# Interface mutations in a minibinder against a DUF7674 protein

The target is a DUF7674 domain-containing protein from Hymenobacteraceae, and the sequence used here may represent one domain of it. Its binding site lies mainly in the C-terminal part of the chain, where helices and loops present several leucines alongside polar and charged side chains.

Target sequence: MIQHHEISKELSQEFPDLAPEISLEENKRNLHRQLACFASYTNRFIDAVNLDGARRCFREANKLLQEGDQQVRHALQVSYLYALHLYNGDNSLQWRLLMGPALVRCSQQMTHNMLP

Starting minibinder, 93 residues: HLWGYKWTEEEKRQLAAARRSLERRARPVLEAIAERAVATGASDQEQVRAFLRFARRVRRKLRRQGATPAVVQAAMLLLERMFINIFREFERQ

Predicted structure:
């Protein structure tokens, strides 16, 4: 079980080049800011159409949804998934096909919540 | 476009009708696309292409029926969700 206070460490271990941004004073004690940093990091791969980089990010996000506490799972929805550039052009399906089962289910629920 | 969009009552009715039509008429087509993709070992790109060909036909039909751009976009999101669920189900078989 991954606790919400462990997210900075978890993301830094999986993505060492993300660590400096997450460790900034304004981010290091705020789960939502840390996951927004992760979303921005993921978006760099999406915008560059880097499938391998995006896949690694989606794999980690899926792990956090499966193994994280309730605060982690909530923050992934409101600070990570909402910030992803999934709808640039017609490529949303391509990115959703790379997502693991927990992440894709969560992403689809958010789409449902946008609609009446 | 849909973040914070204020839906009119007419648009809500259009979308509800589109949901029902997609479940009845679009689902079998998406099932056939997904079944073929699994059976032939289609790449992600090939799957996206096949889905988009069908999705363009659905979009044109909705526009001819007077659906607003917001209703059309919402229906495309529903169609995509339906395909992903169907494809994952077939993949496990």
């Amino acid at each position: 079980m991954i606790q919400h206070h462990e997210i900075s460490k978890e993301l830094s271990q999986e993505f060492p080049d993300l660590a400096p941004e997450i460790s900034l004073e304004e981010n290091k004690r705020n789960l939502h800011r840390q996951l927004a940093c992760f979303a921005s990091y993921t978006n760099r791969f999406i915008d560059a159409v880097n499938l391998d980089g995006a896949r690694r990010c989606f794999r980690e996000a899926n792990k956090l949804l499966q193994e994280g506490d309730q605060q982690v799972r909530h923050a992934l929805q409101v600070s990570y998934l909402y910030a992803l550039h999934l709808y640039n052009g017609d490529n949303s399906l391509q990115w959703r096909l790379l997502m693991g089962p927990a992440l894709v289910r969560c992403s689809q629920q958010m789409t449902h919540n946008m609609l009446p | 476009h849909l973040w914070g969009y204020k839906w009119t009552e007419e648009e809500k009715r259009q979308l509800a009708a589109a949901r029902r039509s997609l479940e009845r008429r679009a689902r079998p087509v998406l099932e056939a696309i997904a079944e073929r993709a699994v059976a032939t070992g289609a790449s992600d790109q090939e799957q996206v292409r096949a889905f988009l060909r069908f999705a363009r036909r659905v979009r044109r039909k909705l526009r001819r029926q007077g659906a607003t751009p917001a209703v059309v976009q919402a229906a495309m999101l529903l169609l995509e969700r339906m395909f992903i669920n169907i494809f994952r189900e077939f993949e496990r078989q």

All structures and binding effects described here are computed, and none of the binders has been made or tested.

Helices 2 and 3 of the starting binder cover the target surface around L93, R96 and L97, while its N-terminal loop and helix 1 meet the target's last residue, P116. Each round mutates the parent sequence, meaning the best binder so far, and is judged against it.

## Round 1: D44I

D44I, in helix 2, scores above the starting design and becomes the parent sequence. The aspartate only grazes target L97 and L98, whereas isoleucine packs against both and against target Q94. A branched hydrocarbon probably suits these leucines better than a carboxylate, which is costly to remove from water. Contacts also shift elsewhere, with binder L2 replacing W3 against target M114.

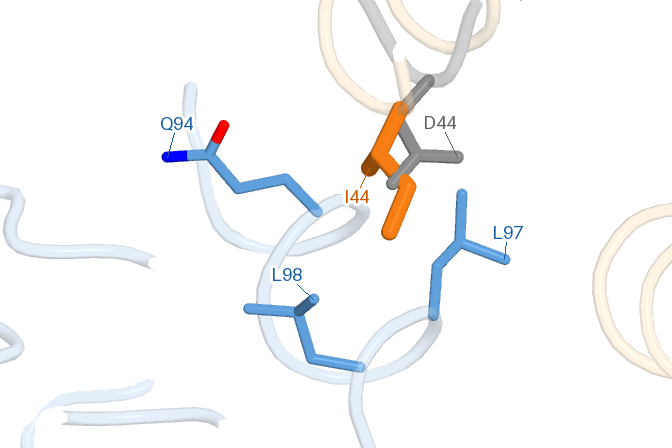
D44I, with the old side chain in gray, the new one in orange and target Q94, L97 and L98 in blue. Only one of the repeated predictions is pictured each time, with dashes for its possible hydrogen bonds; the text goes by what most predictions agree on, which may be fewer bonds.

## Round 2: Q45T + F51Y

The helix 2 pair Q45T + F51Y is predicted to stabilize the complex, and both mutations are carried forward. Binder position 45 stays at the fringe of target L51 and Q94, and the tyrosine ring rests on target L93 as the phenylalanine does. These unchanged contacts neither explain the gain nor assign it to one mutation.

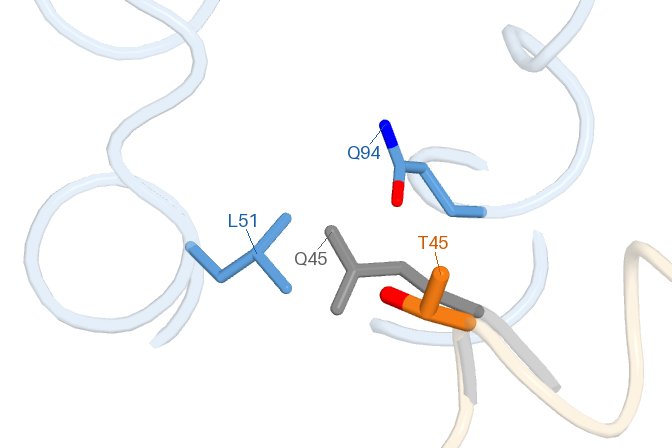
Q45T beside target L51 and Q94.

## Round 3: W7V + I84D

With W7V + I84D, the design is far less likely to bind, by the model, and is set aside. In the parent sequence, loop residue W7 lies against target P116, and I84 in helix 3 meets target L93 and L97. The variant cannot be placed reliably on the target. Losing a broad ring or putting a charge among leucines could each be responsible.

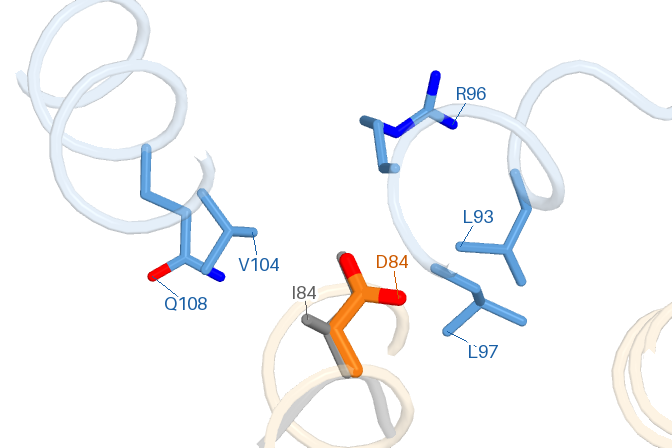
I84D, laid onto the parent sequence's pose, with target L93, R96, L97, V104 and Q108.

## Round 4: A74W + I84W

A74W + I84W scores far below the parent sequence, which is retained. Both positions lie in helix 3, where A74 just brushes target L115 and I84 fits against target L93 and L97. No dependable model of the new complex emerges. Tryptophan preserves hydrophobic character, so excess bulk at one or both positions is a plausible cause.

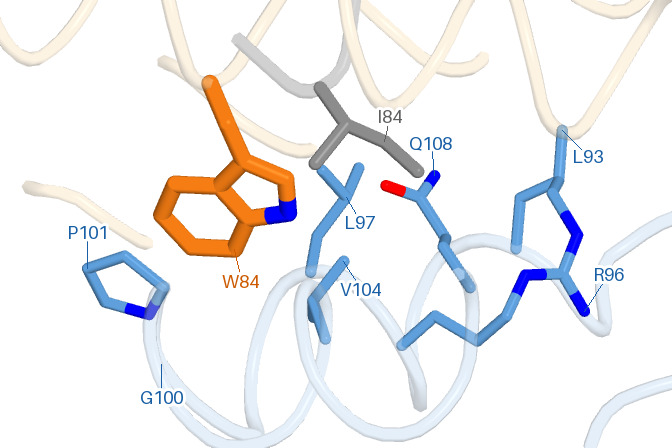
I84W among target residues including L93, R96, L97 and V104.

## Round 5: Y51F

The reversion Y51F is predicted to destabilize the complex, so tyrosine stays. Either ring contacts target L93, and the variant even adds contacts elsewhere, including binder L78 against target L115. The comparison isolates a benefit from the tyrosine hydroxyl, although no hydrogen bond to the target accounts for it.

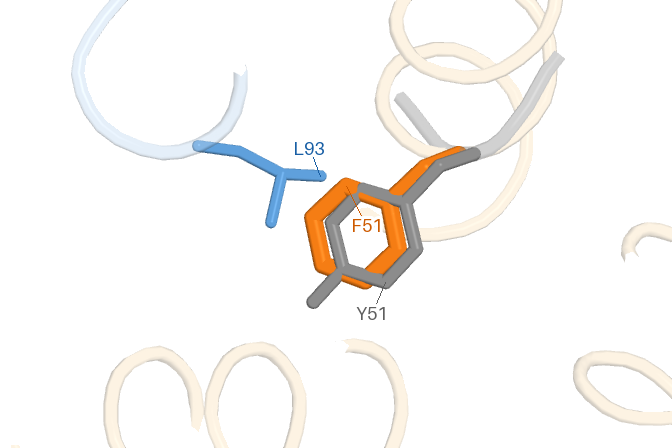
Y51F next to target L93.

## Round 6: R81K + N85Q

By the model, R81K + N85Q in helix 3 makes binding much less likely, and neither mutation is kept. Binder R81 hydrogen-bonds to the backbone of target Q108 and T111 and to the T111 side chain, while binder N85 lies at the edge of target Q108. The variant's binding position is uncertain. Both substitutions conserve chemical class but alter reach and hydrogen-bond geometry, and their effects cannot be separated.

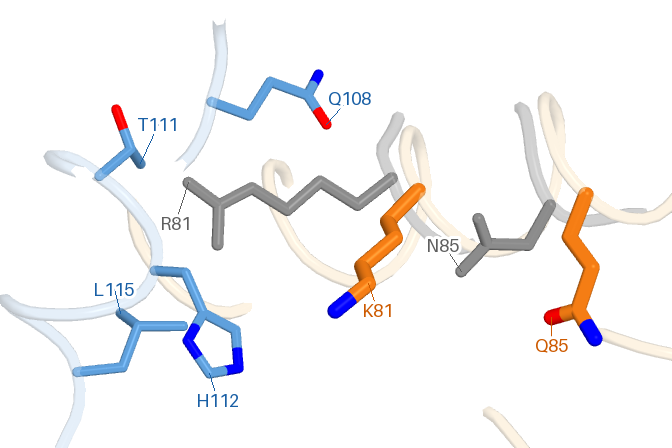
R81K + N85Q with target Q108, T111, H112 and L115.

## Round 7: W3Y + F87I

The W3Y + F87I variant scores below the parent sequence and is dropped. Binder loop position 3 makes only marginal contact with target M114 with either ring. In helix 3, I87 still reaches target L97, but binder F83 and I84 lose their contacts with that leucine. Thinner coverage of L97 may contribute, though an effect of the loop mutation is also possible.

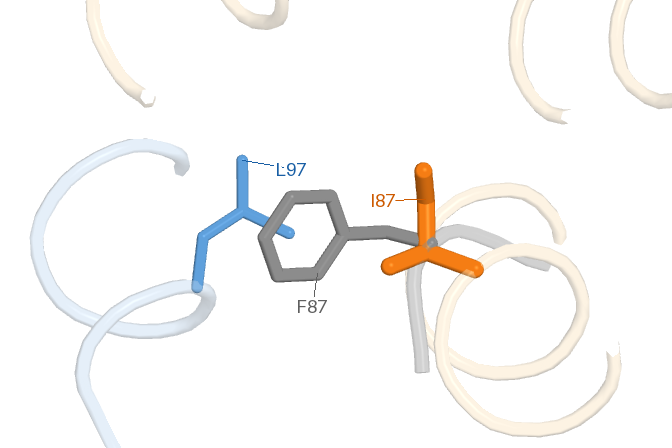
F87I alongside target L97.

## Round 8: L52R

L52R, in helix 2, leaves the design less likely to bind, by the model, and is not adopted. The leucine scarcely reaches target D90 and N91, whereas arginine lies against D90 and hydrogen-bonds to its backbone. Meanwhile, binder R81 loses its packing against target Q108. The added bond may not repay that loss and the cost of ordering a long, charged side chain.

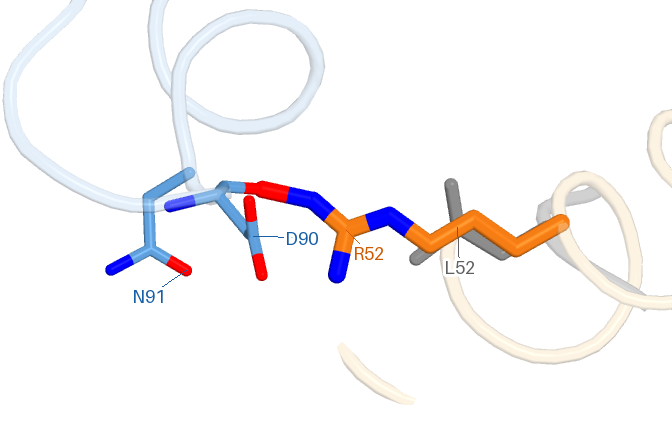
L52R near target D90 and N91.

## Round 9: F87Q

F87Q is predicted to destabilize the complex severely, so phenylalanine remains. Glutamine still contacts target L97, and binder N85 gains a hydrogen bond to target Q108. The likely problem is the character of the L97 contact, since a polar amide offers a leucine much less hydrophobic surface than a phenyl ring does.

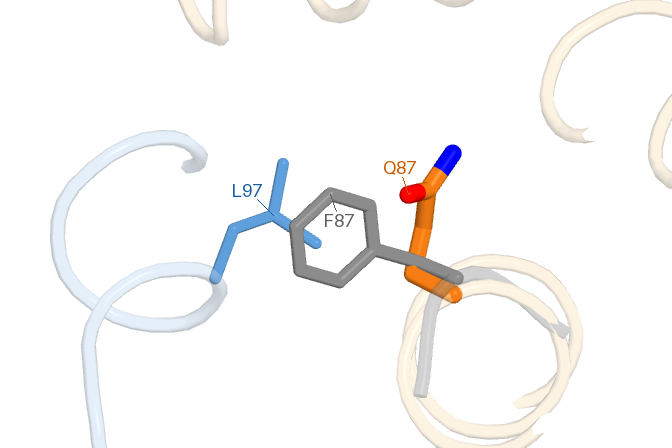
F87Q with target L97.

## Round 10: L2I + I44N

Together, L2I + I44N score far below the parent sequence, and both are discarded. Binder loop position 2 moves from target M114 to L115. Asparagine at 44 gives up the packing against target Q94, L97 and L98, and binder R81 loses hydrogen bonds to target Q108 and T111. This agrees with the hydrophobic preference at 44 inferred in round 1, although L2I may share responsibility.

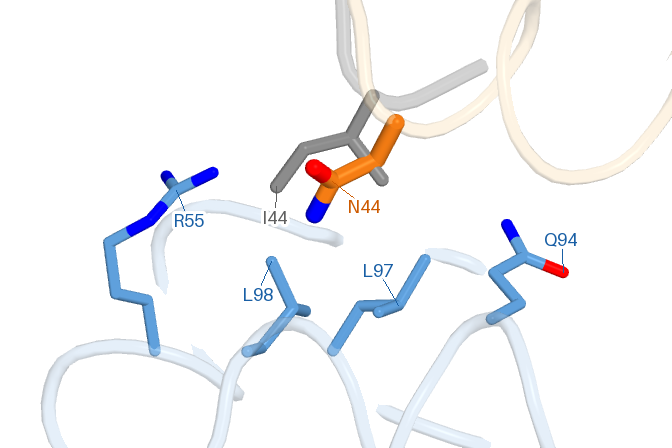
I44N with target R55, Q94, L97 and L98.

## Round 11: W7Y

The loop mutation W7Y makes the design far less likely to bind, by the model, and tryptophan is kept. Binder W7 rests on target P116, while the tyrosine variant has no reliable bound arrangement. Proline stacks well against aromatic faces, and this single substitution suggests that the larger indole supplies something a smaller ring cannot, either at P116 or in shaping the binder loop.

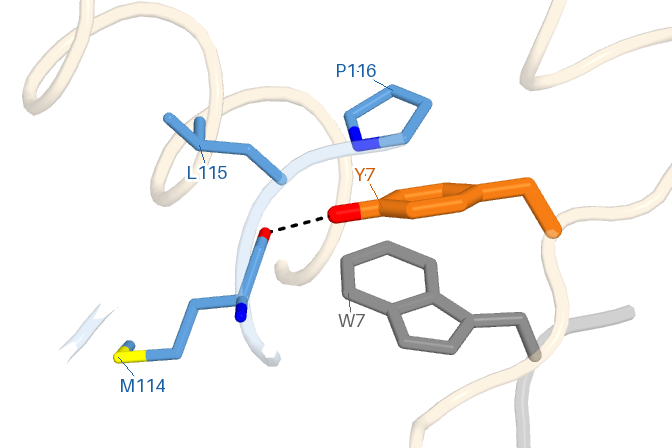
W7Y beside target M114, L115 and P116.

## Round 12: A74Y + F83W

A large destabilization is predicted for A74Y + F83W, leaving the parent sequence unchanged. Before mutation, binder A74 lightly touches target L115, and binder F83 sits against target L93 and L97. Afterward, the binder cannot be positioned with confidence. Both mutations enlarge helix 3 side chains and might crowd the interface or the binder's own fold.

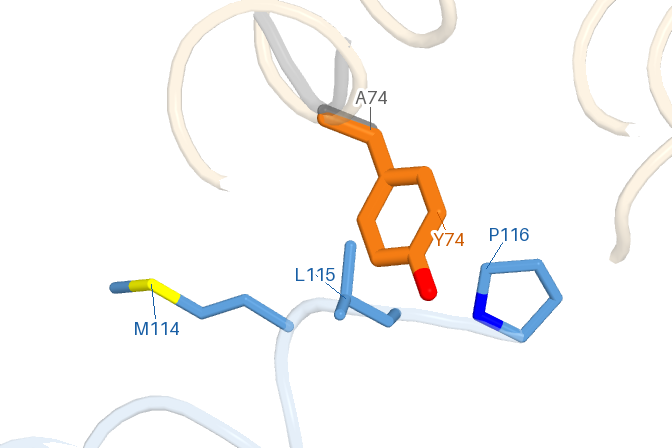
A74Y, overlaid on the parent sequence's pose, with target M114, L115 and P116.

## Round 13: A74I + I84F

A74I + I84F scores far below the parent sequence and is not carried forward. It enlarges the alanine near target L115 and substitutes a rigid ring for the isoleucine against target L93 and L97. The new contacts are too uncertain to interpret. Limited room would fit this result and rounds 4 and 12, but neither binder position is mutated alone.

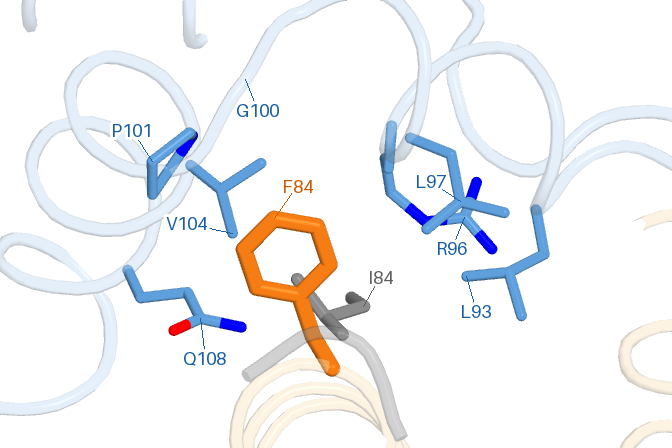
I84F among target residues including L93, R96, L97 and V104.

## Round 14: R81D

The charge reversal R81D is predicted to stabilize the complex greatly, and the variant becomes the parent sequence. Aspartate gives up the arginine's hydrogen bonds to target Q108 and T111, stays against Q108 and forms a salt bridge with target R96. Elsewhere, binder W3, L77 and L78 gain packing against target M114, Y87 and L115, respectively, while binder F83 and I84 lose it at target L97.

The gain could come from the new charge pair, or from removing a long, positive side chain near the target's own arginine. Either way, a well-connected residue such as R81 can still be a poor match for its surroundings.

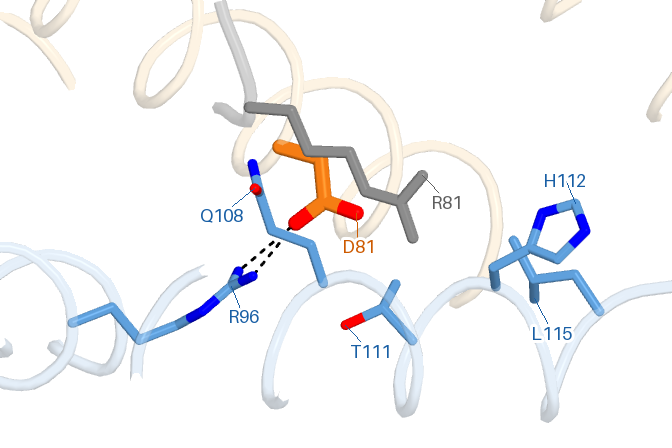
R81D with target R96, Q108, T111, H112 and L115.

## Round 15: W3P

W3P scores about level with the parent sequence, which stays in place. Binder W3 now lies against target Y82, M110, N113 and M114, whereas proline makes no persistent target contact. The tryptophan's broad packing apparently brings little net benefit, or proline compensates by restricting the loop's motion.

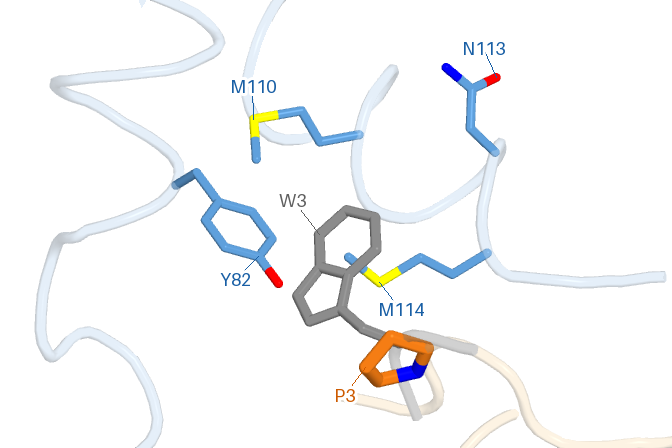
W3P near target Y82, M110, N113 and M114.

## Round 16: E80N

Binding is far less likely with E80N, by the model, so glutamate is retained. From helix 3, E80 hydrogen-bonds to target S92 and the backbone of L93, and forms a salt bridge with target R96. Asparagine touches L93 and hydrogen-bonds to R96, but loses the other bonds and the charge pairing. The glutamate's length and charge probably let it engage these partners together.

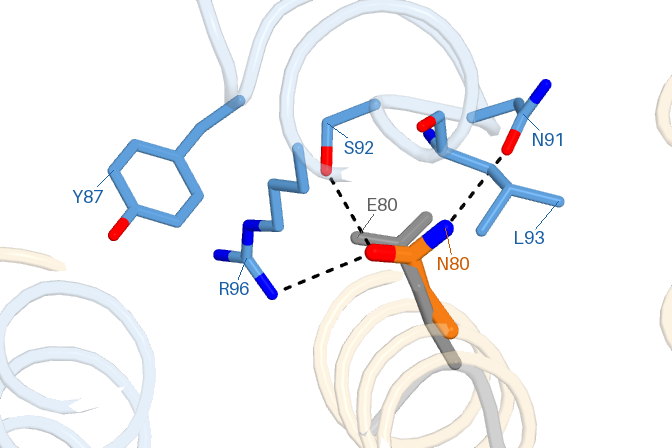
E80N with target Y87, N91, S92, L93 and R96.

## Round 17: D81N

D81N is predicted to leave the stability of the complex essentially unchanged, and aspartate stays. Asparagine replaces the salt bridge to target R96 with a hydrogen bond, contacts target Q108 and T111, and bonds to Q108 through its own backbone. Negative charge therefore seems dispensable here, suggesting that the gain in round 14 owes more to exchanging arginine for a short polar residue.

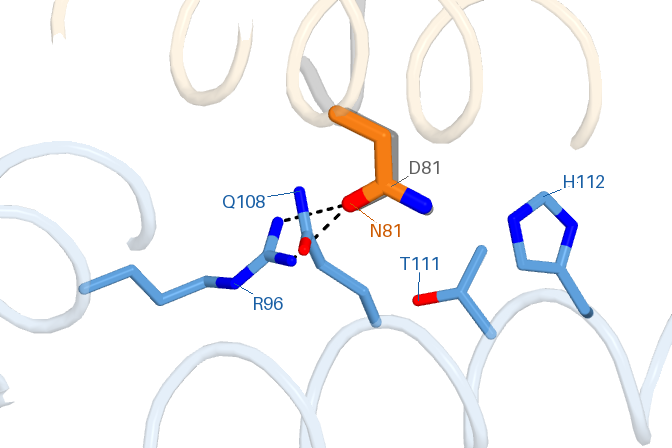
D81N with target R96, Q108, T111 and H112.

## Final design and interface preferences

The best design carries D44I + Q45T + F51Y + R81D. It scores far above the starting design, and its interface is predicted with confidence.

Final sequence: HLWGYKWTEEEKRQLAAARRSLERRARPVLEAIAERAVATGASITEQVRAYLRFARRVRRKLRRQGATPAVVQAAMLLLEDMFINIFREFERQ

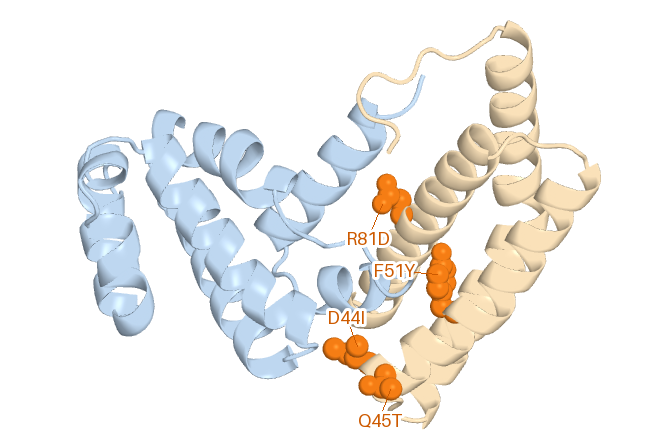
The final complex, with the target in pale blue, the binder in pale orange and side chains that differ from the start as orange spheres.

The predictions favor hydrophobic coverage of target L93, L97 and L98, supplied by binder I44, V48, Y51, F83, I84 and F87. Among the residues tried, they prefer isoleucine at 44, tyrosine at 51 and phenylalanine at 87. Around target R96, they favor glutamate at binder position 80 and a short polar residue, aspartate or asparagine, at 81. Against target P116 they favor tryptophan at binder position 7, whereas the tryptophan at 3 appears replaceable.

In the binder, the predictions argue against polar residues at 44 and 87, arginine at 52 and 81, and a short neutral amide at 80. They also disfavor added bulk at 74 and 83, and a charge or aromatic ring at 84, although the evidence at those three positions comes only from paired mutations.